The target was a bacterial response regulatory domain-containing protein.

Target sequence: MRVLIVEDEPLIRLGLATAVEEAGYEVVEAGNATEAIRRLEADPQIRLLLTDVDMPGGMDGIALAHHVRDRWPPVRLIVISGKIGVRPGQLPSGARFVSKPYQEPALLAMVAAMAAPDAEAP

Starting nanobody (numbered sequentially along the chain): QVQLQESGGGLVQPGGSLRLSCAASGSISSIDVMGWYRQVPGKERELVATITRGGVPAFADSARGRFTISRGNAKNTVYLQMNNLKPEDTAVYYCWSFWLDGGANMTWGQGTQVTVSS

Modelled complex:
Amino acid sequence: MRVLIVEDEPLIRLGLATAVEEAGYEVVEAGNATEAIRRLEADPQIRLLLTDVDMPGGMDGIALAHHVRDRWPPVRLIVISGKIGVRPGQLPSGARFVSKPYQEPALLAMVAAMAAPDAEAP
Amino acid sequence: QVQLQESGGGLVQPGGSLRLSCAASGSISSIDVMGWYRQVPGKERELVATITRGGVPAFADSARGRFTISRGNAKNTVYLQMNNLKPEDTAVYYCWSFWLDGGANMTWGQGTQVTVSS
């Protein structure tokens, strides 16, 4: 089970990747949507994408989520946001949403729920 | 909210050893990752080593085999043992920490100079 983490801040990305790895998952990192797509094209074992859409140019994360839903339907999606004005309809169907502020157990519980073999995205 | 204090830098001959320490203080919740980066003047900071709350280390290629990293008993202190130091290891070494509380957070220390001079 491999998780793709998309985060443009390298140190935040390293910290997130490290925390998710400690929880027992293999992690692939991407710094932007273009790199994320390349990772998905190269690695069929990626089954979960985790992306923060509050990044500078944050529409890249929402656009990425829709692109991944369209192109890799089995890949499950977790979207993190704290932006005022992000509407539920902006996310692809079946995406799980984590609002800021969040706590580590809640984030990792969402990852575990989405990584479970019998957890199918609707 | 979290402050990092480094110590242990200094001047050493090639082949020598140094031990760096970093202590976290302030509003201390559990820190998920602590580590060390270094910066040579005119270059970007580069990763040296990290260690998780559970004690799992990771190293950049330049450090693997020569450096070790550990956390103290309270797990808000990190140590970098640097052995077989080379002139290329001369840099300012920065402590770094990361934690998940209300979101993803990180902070840097002030840095400590390591100089390996032949």
């Amino acid at each position: 089970m491999r998780v793709l983490i998309v985060e443009d801040e390298p140190l935040i990305r390293l910290g997130l990747a490290t925390a998710v790895e400690e929880a027992g998952y293999e992690v692939v990192e991407a710094g932007n949507a273009t790199e994320a797509i390349r990772r998905l094209e190269a690695d069929p074992q990626i089954r979960l994408l985790l992306t923060d859409v509050d990044m500078p140019g944050g529409m890249d994360g929402i656009a990425l989520a829709h692109h991944v839903r369209d192109r890799w339907p089995p890949v499950r999606l977790i979207v993190i946001s704290g932006k005022i004005g992000v509407r539920p309809g902006q996310l692809p169907s079946g995406a799980r949403f984590v609002s800021k502020p969040y706590q580590e157990p809640a984030l990792l519980a969402m990852v575990a729920a989405m990584a479970a073999p019998d957890a199918e995205a609707p | 909210q979290v402050q990092l204090q480094e110590s242990g830098g200094g001047l050493v001959q090639p082949g020598g050893s140094l031990r760096l320490s970093c202590a976290a203080s302030g509003s201390i919740s559990s820190i998920d990752v602590m580590g060390w980066y270094r910066q040579v003047p005119g270059k970007e900071r580069e990763l040296v080593a990290t260690i998780t709350r559970g004690g799992v280390p990771a190293f950049a290629d330049s450090a693997r085999g020569r450096f070790t990293i550990s956390r103290g008993n309270a797990k808000n202190t990190v140590y970098l043992q640097m052995n077989n130091l080379k002139p290329e290891d001369t840099a300012v070494y920065y402590c770094w920490s990361f934690w998940l509380d209300g979101g993803a957070n990180m902070t840097w220390g002030q840095g400590t100079q390591v100089t390996v001079s032949s």

All structures and binding outcomes below were computed rather than measured.

## Variant 1: position 103

Proline was placed at the nanobody's Gly103, a CDR3 residue that shared a backbone hydrogen bond with target Tyr102. The prediction suggested much poorer binding than for the starting design, which remained the running best. No reliable pose emerged. Proline lacks an amide hydrogen and restricts the backbone, either of which could have disrupted the pairing.

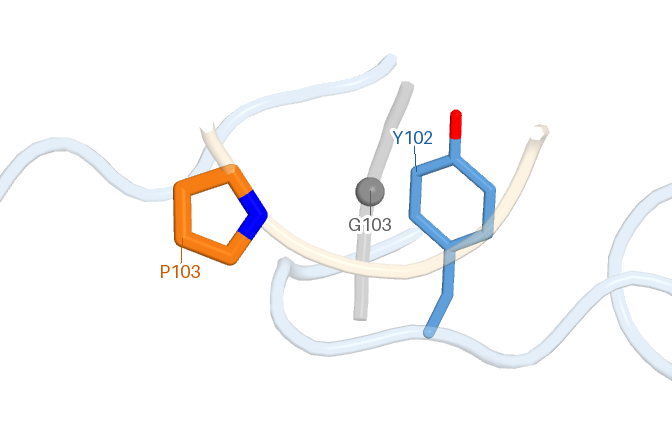
Proline in place of Gly103, overlaid on the earlier pose near target Tyr102, with old residues gray, new ones orange and the target's blue. In every panel, a dashed line is a polar contact in that particular model; the description keeps to bonds found in a majority of the models.

## Variant 2: position 102

Tyrosine replaced Gly102, which also paired with the backbone of target Tyr102. The predicted outcome was a large loss of binding. The complex could not be modelled confidently; this turn may need glycine's flexibility.

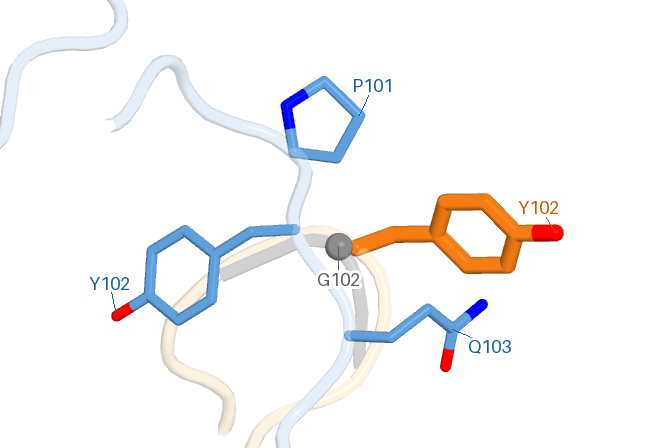
Tyrosine in place of Gly102, beside target Pro101, Tyr102 and Gln103.

## Variant 3: positions 102 and 104

Serine replaced Gly102, and leucine replaced Ala104, which rested against target Ile12 and Leu16. Relative to the running best, the modelled interaction was far weaker. With no dependable pose, neither substitution could be singled out.

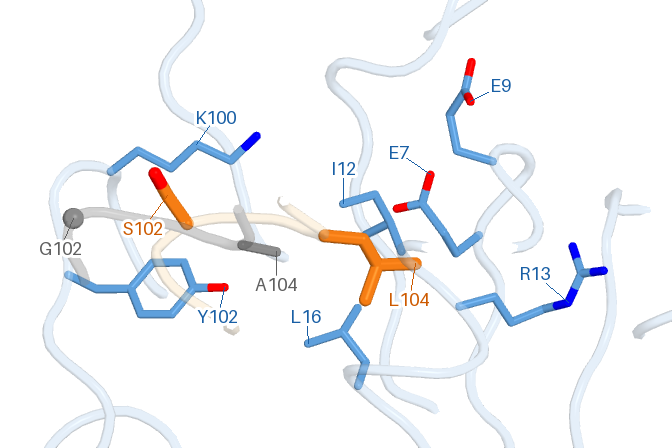
Serine at 102 and leucine at 104, overlaid on the earlier pose near target Ile12, Leu16 and Tyr102.

## Variant 4: positions 54 and 100

Leucine replaced Gly54 in CDR2, whose backbone bonded to target Glu22, and isoleucine replaced Leu100, which touched target Tyr102 and Glu104. Predicted target engagement improved, and both substitutions were carried forward. Leu54 kept the bond and added packing against Glu22, Ile100 additionally reached target Gln103, and the binder's Met106 met target Glu9. Broader packing may explain the gain.

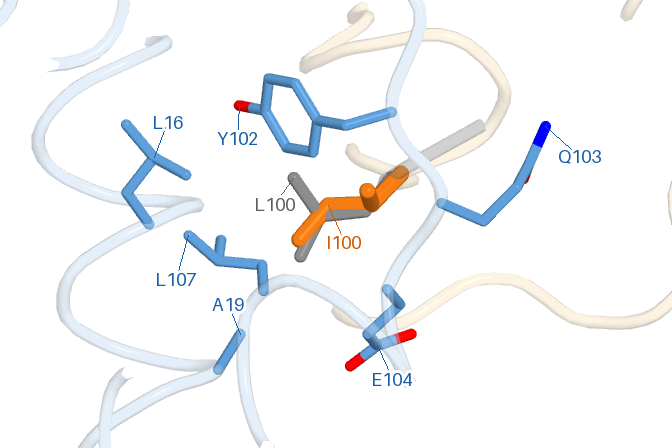
Isoleucine in place of Leu100, among target Tyr102, Gln103 and Glu104.

## Variant 5: position 100

Valine replaced Ile100, which lay against target Tyr102, Gln103 and Glu104. This variant was expected to be a much weaker binder than the running best. Its placement was uncertain, but the shorter side chain may have underfilled the site.

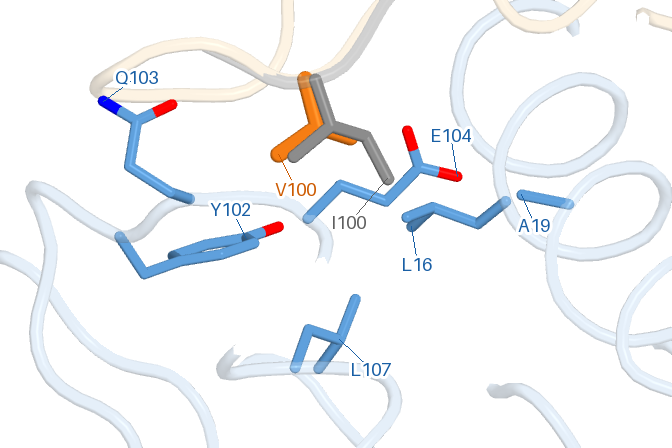
Valine in place of Ile100, overlaid on the earlier pose near target Tyr102, Gln103 and Glu104.

## Variant 6: positions 96 and 103

Methionine replaced Trp96, which covered target Leu11 and Leu14, and leucine replaced Gly103, a backbone partner of target Tyr102. The running best remained by far the better predicted binder. No convincing pose was found; lost aromatic surface, a strained turn or both could have been responsible.

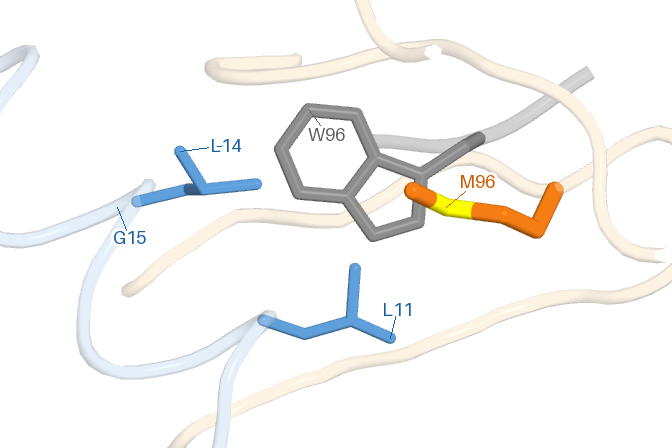
Methionine in place of Trp96, near target Leu11, Leu14 and Gly15.

## Variant 7: position 32

Glycine replaced Asp32 in CDR1, whose carboxylate lay near that of target Glu104. The prediction suggested better binding, and the variant became the running best. Gly32 made no persistent contact, while the binder's Arg53 gained a backbone hydrogen bond to target Glu22. Relief of charge repulsion was the likely cause.

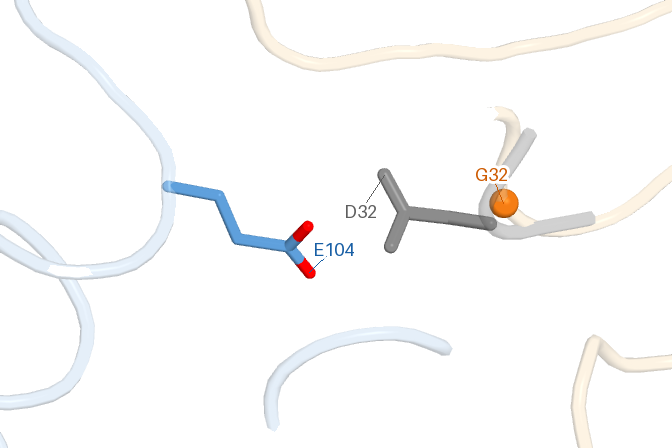
Glycine in place of Asp32, near target Glu104.

## Variant 8: position 102

Leucine replaced Gly102, still paired with target Tyr102. The computed outcome was a loss of binding, and glycine was retained. Leu102 preserved the backbone bond and touched target Pro101, so the cost may have lain in loop conformation, which the contacts did not reveal.

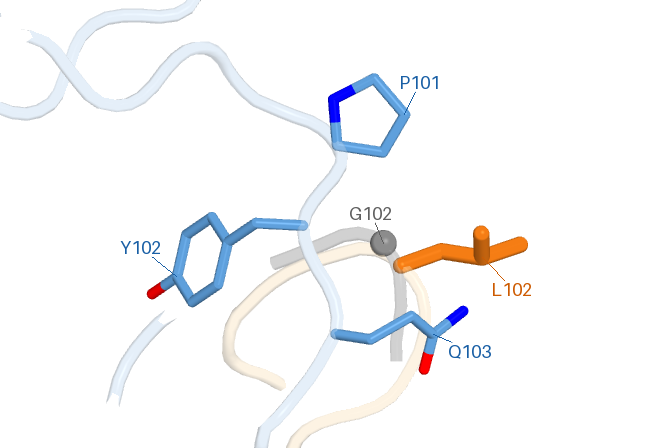
Leucine in place of Gly102, beside target Pro101, Tyr102 and Gln103.

## Variant 9: position 100

Valine again replaced Ile100 against target Tyr102, Gln103 and Glu104, now alongside Gly32. The modelled interaction became far weaker than in the running best. Valine touched the same residues, but the binder's Arg53 lost its backbone bond to target Glu22. A looser fit may have shifted the neighbouring loop.

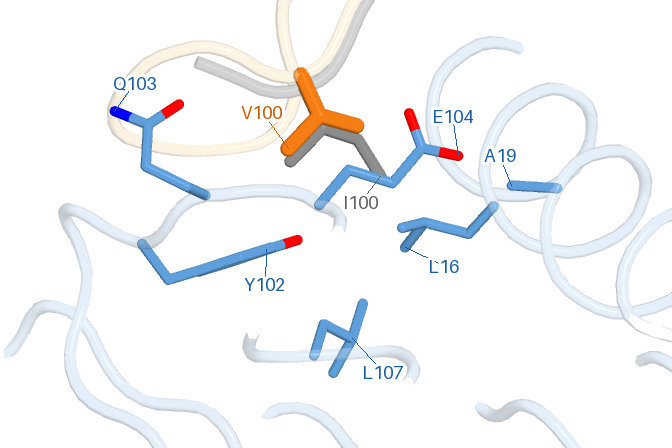
Valine in place of Ile100, among target Tyr102, Gln103 and Glu104.

## Variant 10: positions 52 and 58

Asparagine replaced both Thr52, which touched target Thr18 and hydrogen-bonded to target Glu22, and Ala58, which had no stable contact. Predicted engagement improved, and both substitutions were kept. Asn52 only packed against Glu22, and Asn58 stayed clear of the target. Within the binder, Arg53 gained packing and a salt bridge with Glu22, Gly102 gained a backbone bond to target Gln103, and Leu54 lost its bond to Glu22. The new charge pair plausibly outweighed the lost bonds.

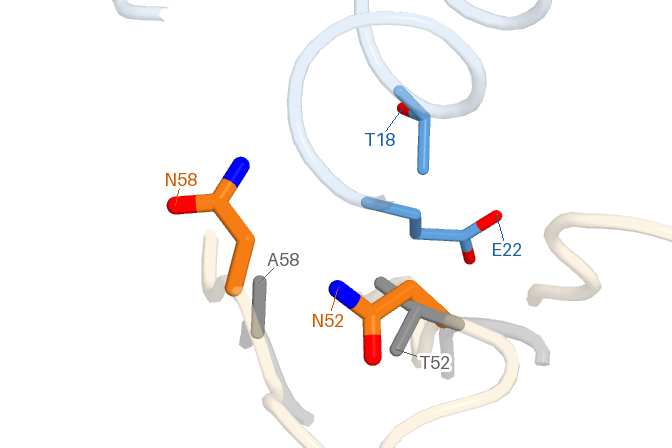
Asparagine in place of Thr52 and Ala58, with target Thr18 and Glu22.

## Variant 11: positions 102 and 104

Phenylalanine replaced Gly102, bonded to target Tyr102 and Gln103, and serine replaced Ala104, adjacent to target Ile12 and Leu16. The variant was predicted to bind far more weakly than the running best. Phe102 touched target Pro101 and kept the Tyr102 bond but lost the one to Gln103. Ser104 bonded to Tyr102 and still met Ile12, but left Leu16. A stiffer turn or polarity in a hydrophobic patch could have contributed.

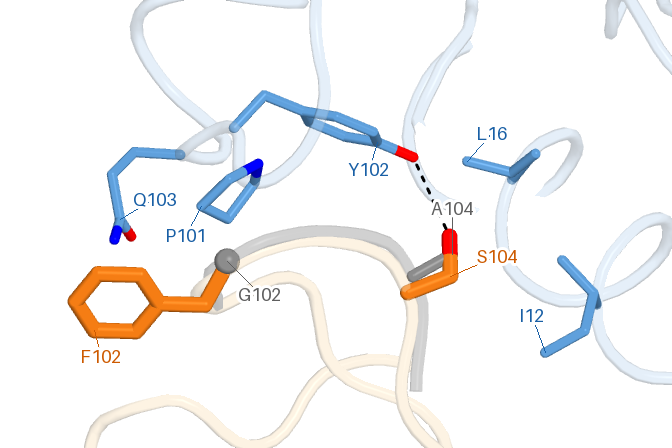
Phenylalanine at 102 and serine at 104, near target Ile12, Leu16, Pro101 and Tyr102.

## Variant 12: position 54

Arginine replaced Leu54, which leaned on target Glu22. The variant roughly matched the running best in predicted binding, and leucine stayed. Arg54 bonded to the backbone of Glu22 without forming a salt bridge, while the binder's Gly102 lost its bond to target Gln103, perhaps cancelling any benefit.

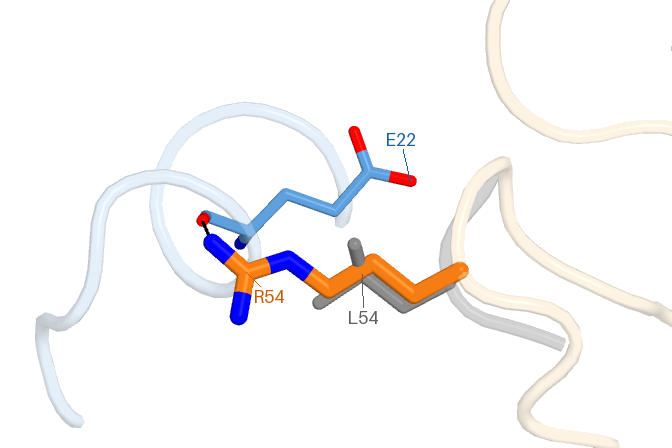
Arginine in place of Leu54, beside target Glu22.

## Variant 13: positions 53 and 100

Lysine replaced Arg53, which bridged target Glu22 and Glu104, and glutamine replaced Ile100, packed against target Tyr102, Gln103 and Glu104. The prediction suggested much poorer binding. No trustworthy pose resulted. Lysine may span two carboxylates less well, and glutamine may suit a packing site poorly, but the effects were inseparable.

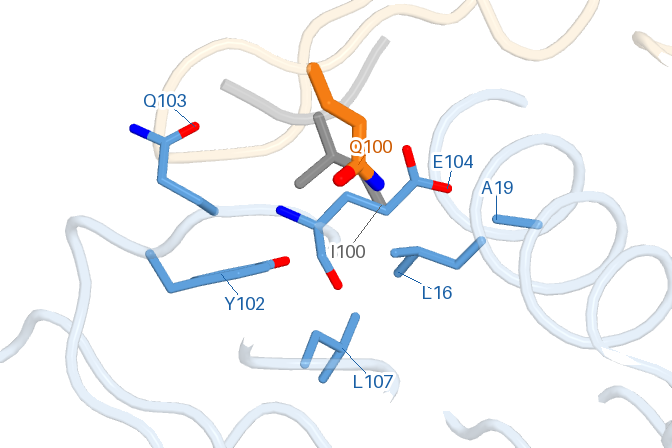
Glutamine in place of Ile100, overlaid on the earlier pose near target Tyr102, Gln103 and Glu104.

## Variant 14: positions 52 and 100

Tyrosine replaced Asn52, next to target Glu22, and leucine replaced Ile100, next to target Tyr102, Gln103 and Glu104. The predicted outcome was a large loss of binding. The nanobody docked differently: Tyr52 met target Ala17, Glu21, Val27 and Glu29, hydrogen-bonding to the last, and Leu100 moved to target Thr18 and Ala19. Since leucine had fitted the original pose, tyrosine's bulk was the likelier, though unproven, cause.

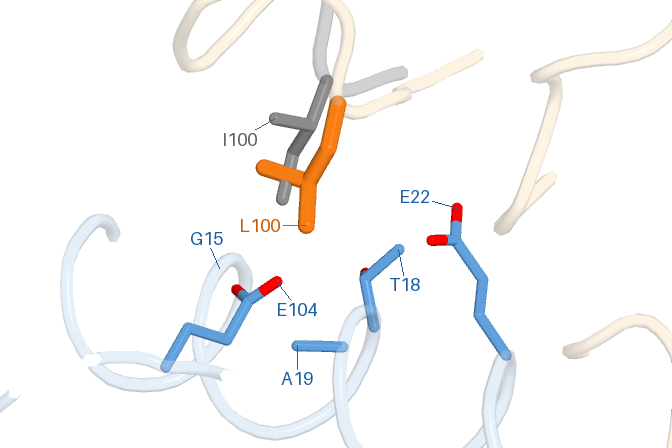
Leucine in place of Ile100, with the old binder overlaid on the new pose near target Thr18 and Ala19.

## Variant 15: position 104

Isoleucine replaced Ala104, which contacted target Ile12 and Leu16. The modelled interaction became stronger, and the variant became the running best. Ile104 met the same pair and probably filled this hydrophobic patch more completely, although the binder's Phe98 lost contact with Ile12.

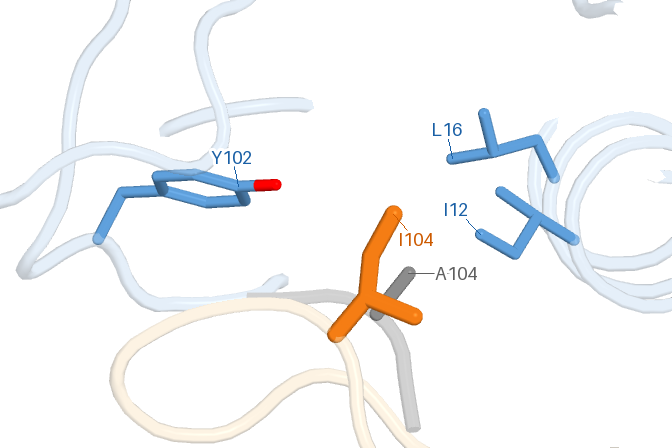
Isoleucine in place of Ala104, near target Ile12, Leu16 and Tyr102.

## Variant 16: positions 53 and 101

Proline replaced Arg53, the partner of target Glu22 and Glu104, and serine replaced Asp101, which hydrogen-bonded to target Gln103. Predicted engagement fell far below that of the running best. The pose was unresolved. Proline could form neither salt bridge, a plausible cause, although serine may also have contributed.

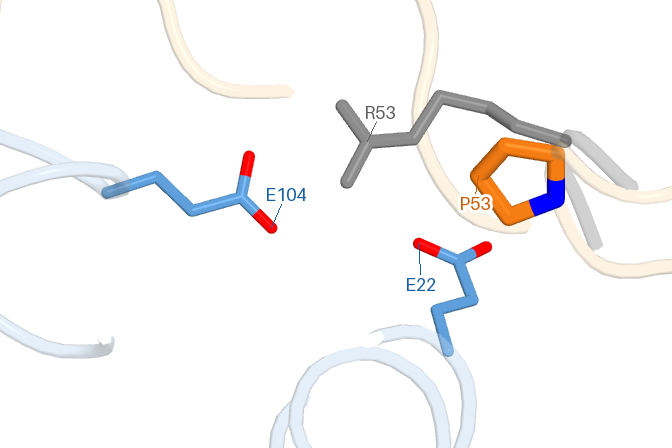
Proline in place of Arg53, overlaid on the earlier pose near target Glu22 and Glu104.

## Variant 17: position 33

Leucine replaced Val33 in CDR1, which touched target Thr18. The variant was expected to bind about as well as the running best, and valine was retained. Leu33 also reached target Leu14, but the binder's Arg53 lost its packing against target Glu22, suggesting an even trade.

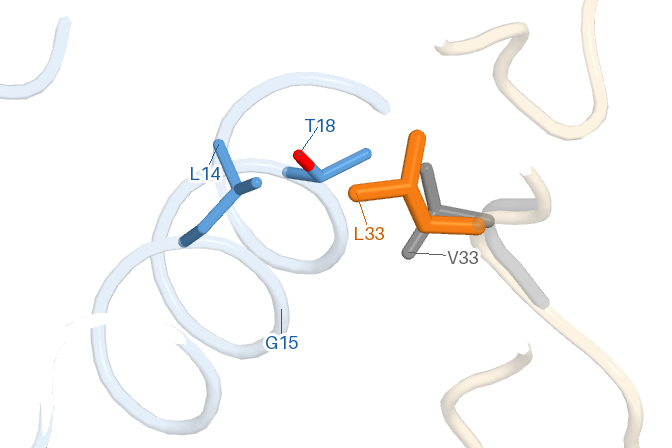
Leucine in place of Val33, near target Leu14, Gly15 and Thr18.

## What the predictions favored

Variant 15 was the best design overall, with a confidently modelled interface and far better predicted binding than the start. It carried Gly32, Asn52, Leu54, Asn58, Ile100 and Ile104.

Final sequence: QVQLQESGGGLVQPGGSLRLSCAASGSISSIGVMGWYRQVPGKERELVATINRLGVPNFADSARGRFTISRGNAKNTVYLQMNNLKPEDTAVYYCWSFWIDGGINMTWGQGTQVTVSS

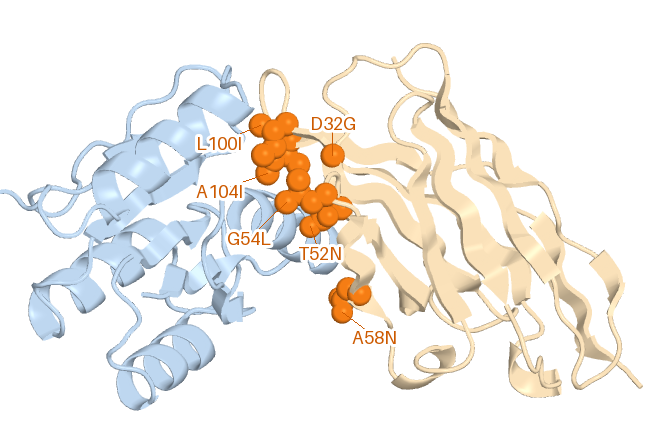
The final complex, with the target pale blue, the binder pale orange and side chains differing from the start as orange spheres.

The predictions favored hydrophobic cover for the target helix bearing Leu11, Ile12, Leu14, Gly15, Leu16 and Thr18. The binder supplied it through Val33, Tyr37, Trp96, Phe98, Met106, Trp108 and Ile104, where isoleucine surpassed alanine. Along the target's Tyr102 and Gln103 loop, they favored binder glycines at 102 and 103 for backbone pairing and isoleucine at 100 for packing, with Asp101 providing a hydrogen bond. Target Glu22 and Glu104 appeared best served by the binder's Arg53, flanked by a compact residue at 52 and either leucine or arginine at 54.

The models disfavored an acidic binder residue at 32, valine at 100 and every tested replacement of the two CDR3 glycines. Replacing Arg53 or Trp96, or placing tyrosine at 52, also appeared unfavorable, although these were tested only alongside other substitutions.